# Fitting a minibinder to the helices of YtcD

The binder covers a largely helical surface of YtcD, a putative helix-turn-helix transcriptional regulator from Stappiaceae. One stretch presents an arginine and a histidine, and another offers tyrosine, leucine and glutamate.

Target sequence, possibly a single domain: MSEPIASLWRLPGMQDCPVADTLKSIGGKHTPRVLHCLTARDHHFLELQRTLKPISRKVLTQELRHLEEIGLVARTETDDAHRRVRYALTPKGRSLTEILGRVYLWAVEHHGSEAASAA

Starting minibinder, 85 residues: SNEISRVIGPLRIRVRQVGDRLLVKVNDRPQVSLPKDDDGAMHLEMKLTILATFNLRREADEREFYRFLREIGKKFGIEIPDLGQ

The binder's first helix meets target R33 and H36 on one side and Y104, L105 and E109 on the other, assisted by strands and loops. Structures and outcomes alike come from computational prediction, and no experiment confirms them. Each candidate mutates the incumbent, the best design so far, and is compared with it. Mutations always belong to the binder.

## The first helix and its neighbors

The first candidate combines K47Y and F54L in the first helix. K47 forms a salt bridge with target E109, while F54 lies against target E98, G101, R102 and L105. With these mutations, predicted affinity increases, and the candidate becomes the incumbent. Y47 hydrogen-bonds to E109 and also meets L105, while L54 retains E98 and R102. Tyrosine may help by combining a polar tip with a broad nonpolar face, though neither mutation is tested alone.

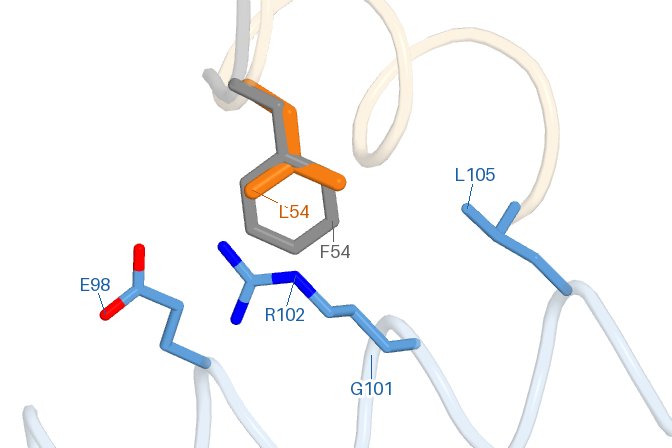
F54L beside target E98, G101, R102 and L105, with the old side chain gray, the new one orange and target residues blue. In every panel, a dashed line is a polar contact in that particular model; the text goes by what most predictions agree on, which may be fewer bonds.

Next come E45K and I50F, in the same helix. E45 hydrogen-bonds to target H36, and I50 nestles against target G101, Y104 and L105. The pair appears to impair modelled binding severely. The binder cannot be placed reliably, so charge reversal and crowding by the ring are only possible explanations.

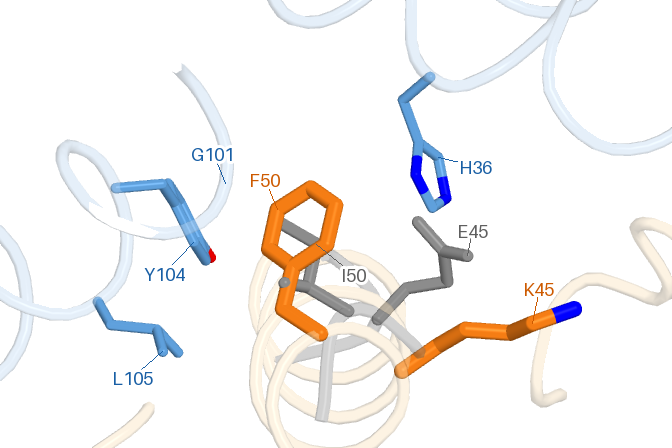
I50F and E45K with target H36, G101, Y104 and L105.

M46L and L51F alter a helical methionine touching target H36 and Y104 and a leucine touching target L105. This complex is predicted to bind far less tightly than the incumbent. No trustworthy arrangement emerges. Both replacements remain hydrophobic, which suggests that shape matters at one or both sites.

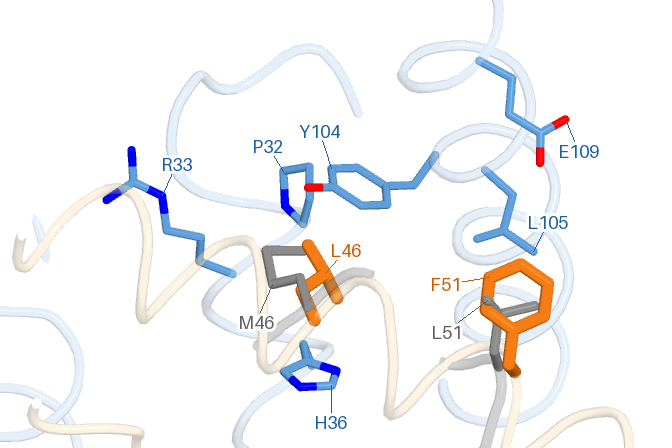
M46L and L51F among target P32, H36, Y104 and L105.

L23Y changes a third-strand residue without a lasting target contact, and P30A changes a loop proline resting on target E109. The computed verdict is probably no real difference in affinity, so the incumbent stays. Y23 finds no partner and A30 only grazes E109, suggesting that the proline contact contributes little.

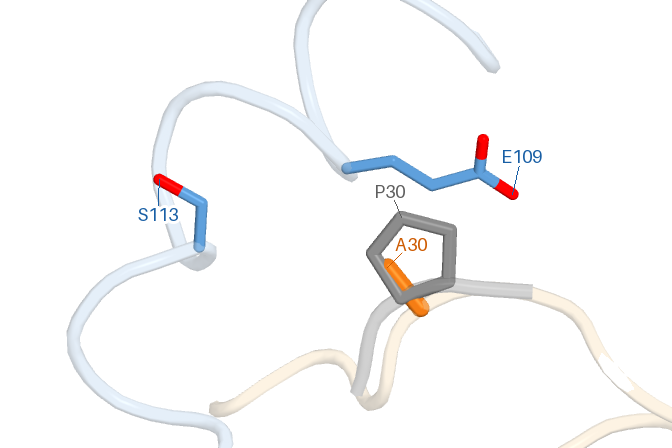
P30A near target E109 and S113.

Back in the helix, I50Y replaces the isoleucine against target G101, Y104 and L105, and L54I replaces the leucine against target E98 and R102. Given both, affinity is expected to fall. Y50 keeps its partners and adds target H36, while I54 merely brushes R102 and L105. An added contact evidently need not mean a better fit.

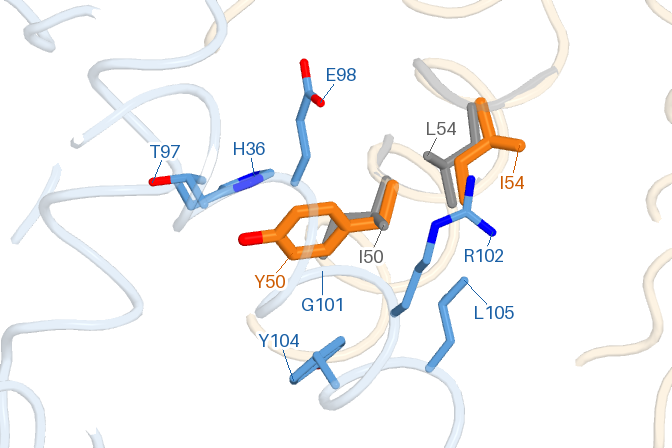
I50Y and L54I facing target H36, G101, R102, Y104 and L105.

V32D alters a fourth-strand valine lying on target V108 and E109, while E45Y replaces the hydrogen-bond partner of target H36. Together they appear to weaken predicted binding greatly. The new contacts are unresolved, but an aspartate near E109 could trade nonpolar contact for charge repulsion.

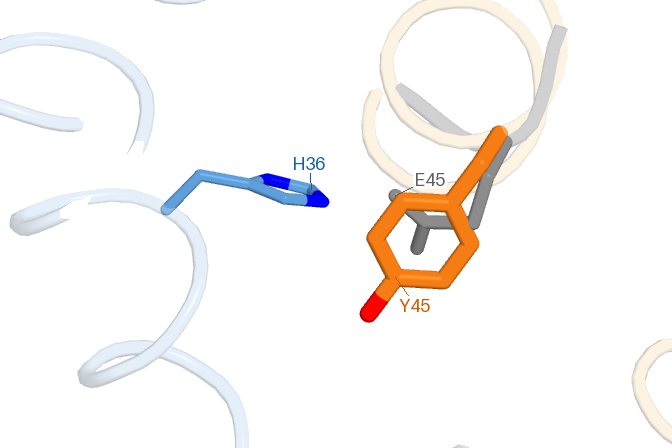
E45Y beside target H36, with the variant laid onto the earlier design's pose.

E45I also replaces the glutamate bonded to target H36, now alongside L54H at the contact with target E98 and R102. The modelled complex binds less tightly than the incumbent. I45 disengages and H54 shifts to target G101. Binder T49 gains a hydrogen bond to H36, but binder H43 loses its backbone bond to target Y104, and binder L83 leaves target C37 and T51. These losses may outweigh the gains.

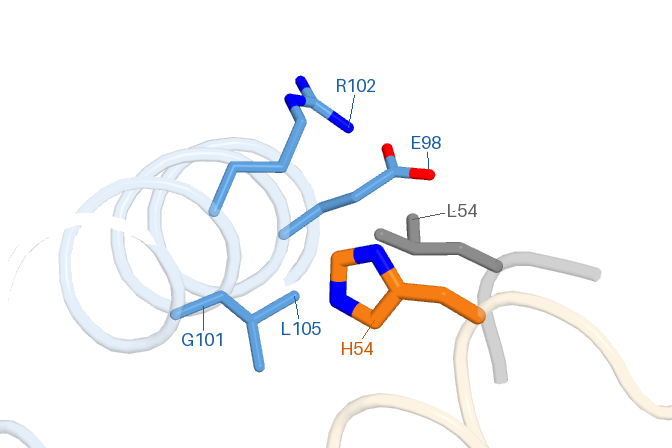
L54H with target E98, G101, R102 and L105.

## The patch around target R33 and C37

M42W enlarges a helical residue touching target R33, and L83V shortens a loop residue against target H36, C37 and T51. The prediction reads as a probable gain in affinity, and both mutations are carried forward. W42 spans target R33, C37, T51 and L52, V83 keeps H36 and C37, and binder D39 gains a salt bridge to R33. The broad indole plausibly covers this patch better, perhaps with valine making room.

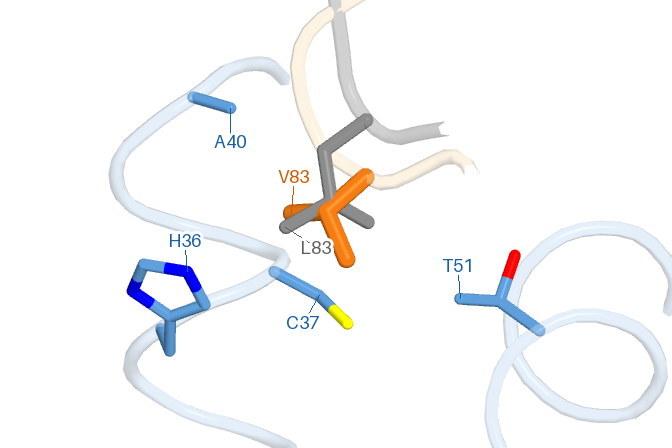
L83V beside target H36, C37, A40 and T51.

W42D replaces that indole, while L54T changes a leucine now only skimming target R102 and L105. After this exchange, predicted affinity stays about level, and the incumbent remains. T54 has no steady partner. D42 touches only R33, forming a salt bridge as binder D39 loses its own. Charge pairing at position 42 may compensate for the lost nonpolar coverage.

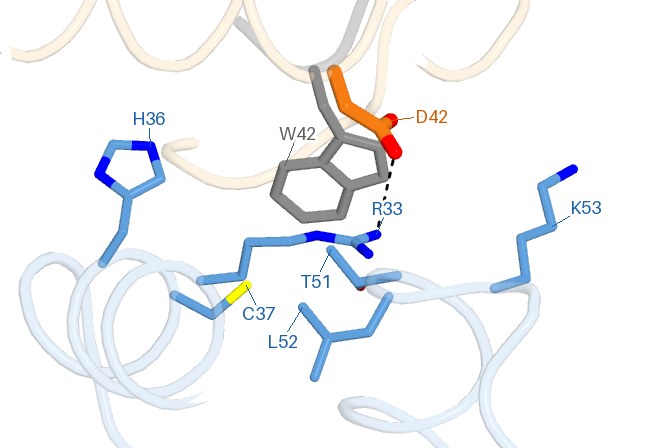
W42D among target R33, C37, T51 and L52.

## From target H36 across to E109

L34I changes a fourth-strand residue grazing target V108. Y47F removes the hydroxyl from a ring that contacts target L105, V108 and E109 and hydrogen-bonds to the last. The pair appears to leave computed binding essentially unchanged and is not kept. I34 brushes target S113, while F47 loses the hydrogen bond but keeps its neighbors, suggesting that the ring matters more than the hydroxyl.

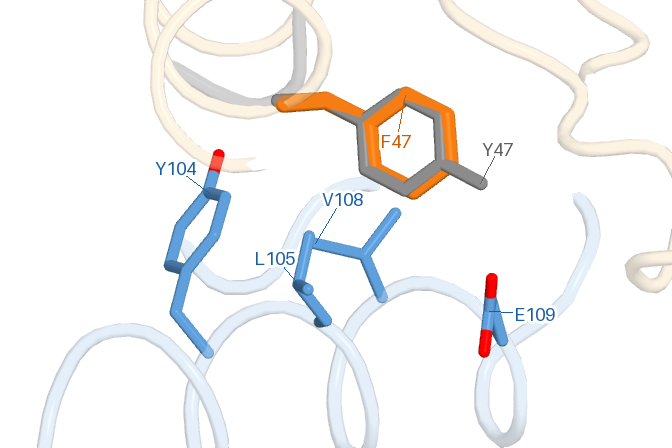
Y47F against target Y104, L105, V108 and E109.

V32T puts a hydroxyl at the strand's contact with target V108 and E109, and M46F puts a ring at the helix's contact with target H36 and Y104. The complex is expected to hold together far less tightly than the incumbent. T32 retains only V108, while F46 adds target P32. A rigid ring may fit less well than flexible methionine, or the strand position may resist polarity.

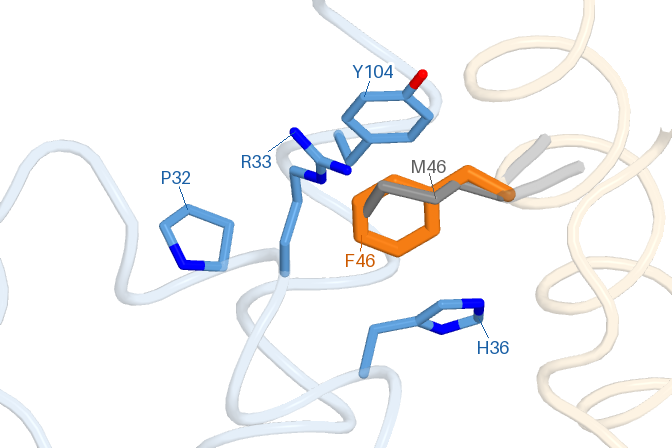
M46F with target P32, R33, H36 and Y104.

R29Y replaces a loop arginine salt-bridged to target E109, and L54Q changes the light contact with target R102 and L105. The forecast is a probable loss of affinity. Y29 disengages and Q54 remains marginal. Binder V32 and Y47 also lose E109, although Y47 gains target Y104, so the arginine may help organize this edge.

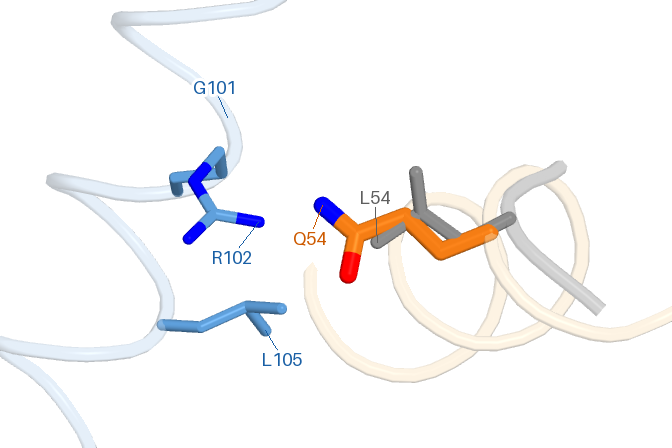
L54Q near target G101, R102 and L105.

V32P and E45R replace the valine against target V108 and E109 and the glutamate bonded to target H36. With both in place, predicted affinity drops steeply. There is no dependable model of the contacts. Proline could disrupt the strand's backbone hydrogen bonding, and arginine may be a poor partner for H36.

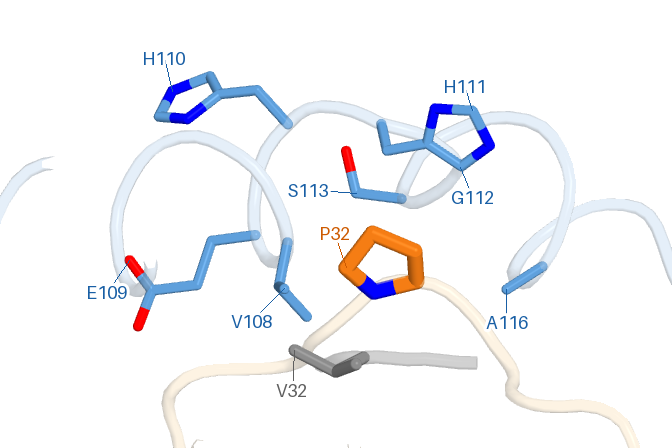
V32P near target V108 and E109, with the variant laid onto the earlier design's pose.

R29Q and I50Q put glutamine at the salt bridge to target E109 and the nonpolar contact with target G101, Y104 and L105. They appear to damage modelled binding badly. Q29 has no stable partner, Q50 loses Y104, and binder P30 and V32 leave E109, which also loses its hydrogen bond from binder Y47. Lost charge pairing and a polar amide in nonpolar surroundings are both plausible costs.

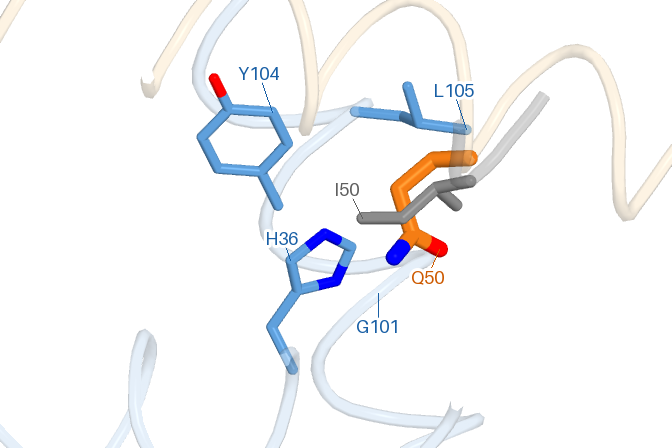
I50Q facing target H36, G101, Y104 and L105.

E45L replaces the hydrogen-bond partner of target H36, and Y47W enlarges the ring against target L105, V108 and E109. The predicted complex is much weaker than the incumbent. L45 touches H36 without bonding, W47 keeps its bond to E109 but loses L105, and binder H43 loses its backbone bond to target Y104. The helix may be seated less well.

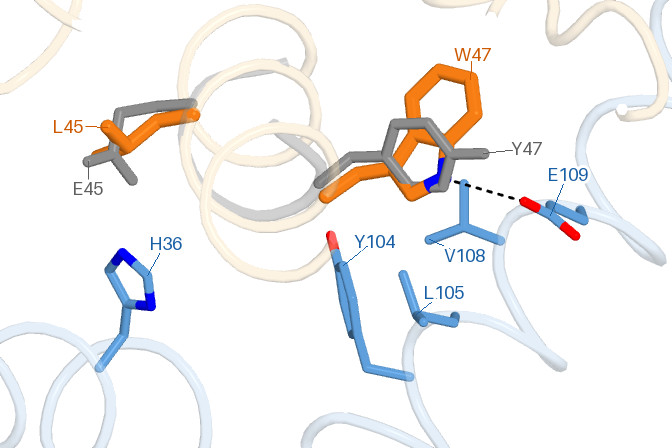
Y47W and E45L with target H36, L105, V108 and E109.

## Along the helix, by target Y104 and T39

H43D changes a helical histidine that lies against target Y104 and hydrogen-bonds to it, including through the backbone. T53R lengthens a residue of the same helix that lacks a steady partner. The computed verdict is a probable gain in affinity, making this the incumbent. D43 preserves the hydrogen bonding, while R53 bonds to target H36 and reaches target T39 and A40. That new reach is a plausible cause, though the mutations are not separated.

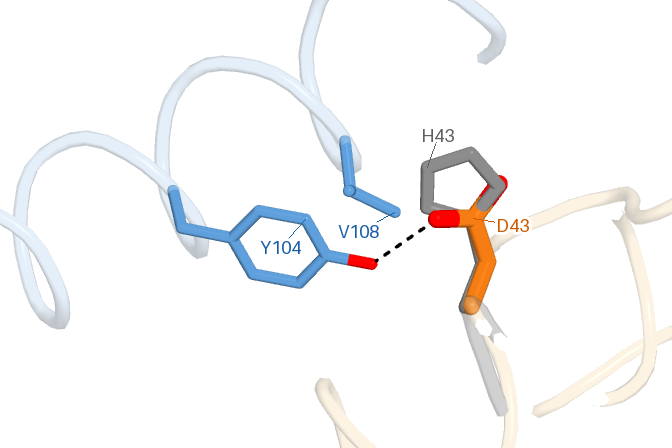
H43D beside target Y104 and V108.

L34F enlarges the strand residue skimming target V108, and M46N replaces the methionine now against target P32, H36 and Y104. With this pair, affinity is expected to fall sharply. F34 settles against V108, and N46 hydrogen-bonds to H36 and keeps Y104 but loses P32. The new bond may not repay the cost of stripping water from an amide.

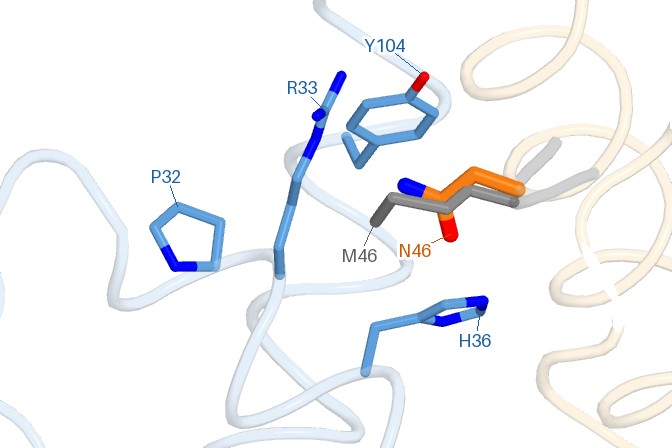
M46N among target P32, R33, H36 and Y104.

D39Y replaces the helical aspartate paired with target R33, while R53D replaces the arginine reaching target H36, T39 and A40. The combination appears to impair predicted binding. Y39 only grazes R33, and D53 scarcely reaches T39. Losing the salt bridge, the long arginine or both probably explains the decline.

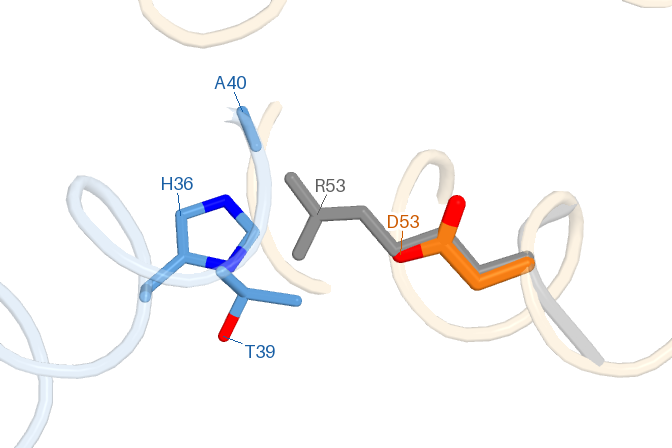
R53D with target H36, T39 and A40.

R29K and D43E conserve charge at the salt bridge to target E109 and the hydrogen bonds to target Y104. This complex is modelled to bind less tightly than the incumbent. Those interactions survive, and E43 adds a salt bridge to target R33. However, binder positions 29, 30 and 32 lose their close fit against E109, and binder M46 leaves target P32. Matching charge alone seems insufficient.

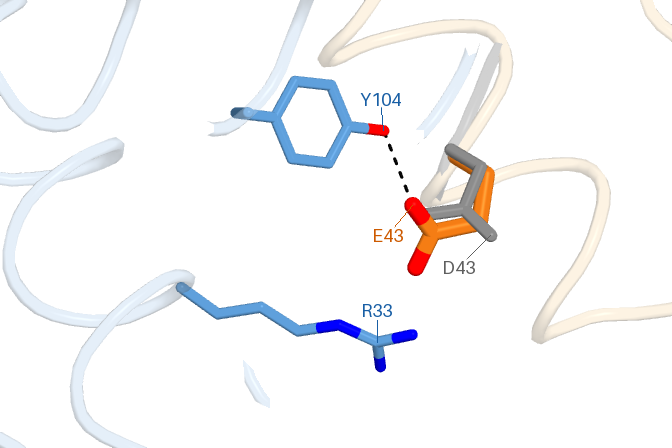
D43E beside target R33 and Y104.

## The whole interface

The best design carries M42W, H43D, K47Y, T53R, F54L and L83V. It is predicted to bind far better than the start, with a confidently modelled interface.

Final sequence: SNEISRVIGPLRIRVRQVGDRLLVKVNDRPQVSLPKDDDGAWDLEMYLTILARLNLRREADEREFYRFLREIGKKFGIEIPDVGQ

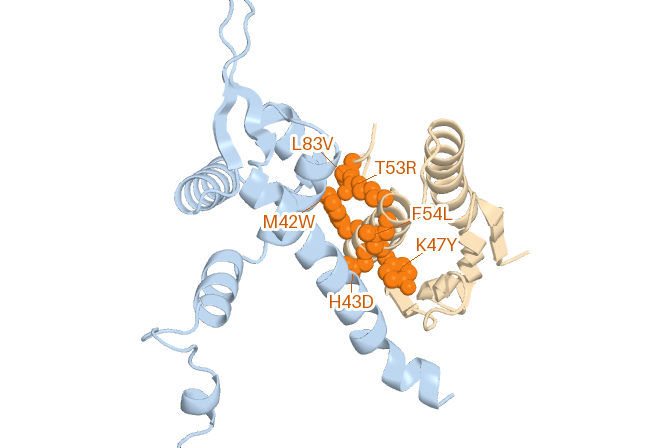
The final complex, with the target pale blue, the binder pale orange and side chains that differ from the start as orange spheres.

Because mutations come in pairs, preferences at single positions remain inferences. The predictions favor a nonpolar center on the binder's first helix: flexible M46 against target P32, H36 and Y104, I50 against target G101, Y104 and L105, and L51 beside L105. Position 47 suits tyrosine or phenylalanine, and nonpolar V32 supports it against target V108 and E109.

Around that center, they favor polar partners: binder R29 for target E109, E45 and R53 for target H36, D43 for target Y104, and D39 for target R33. Binder position 42 accepts either a broad tryptophan or an aspartate paired with R33, with V83 nearby on target H36 and C37. Binder positions 23 and 30 look more forgiving.

The predictions disfavor candidates that replace E45 or R29, put polar residues or proline at 32, or bring rings or amides to 46 and 50, even when new contacts appear.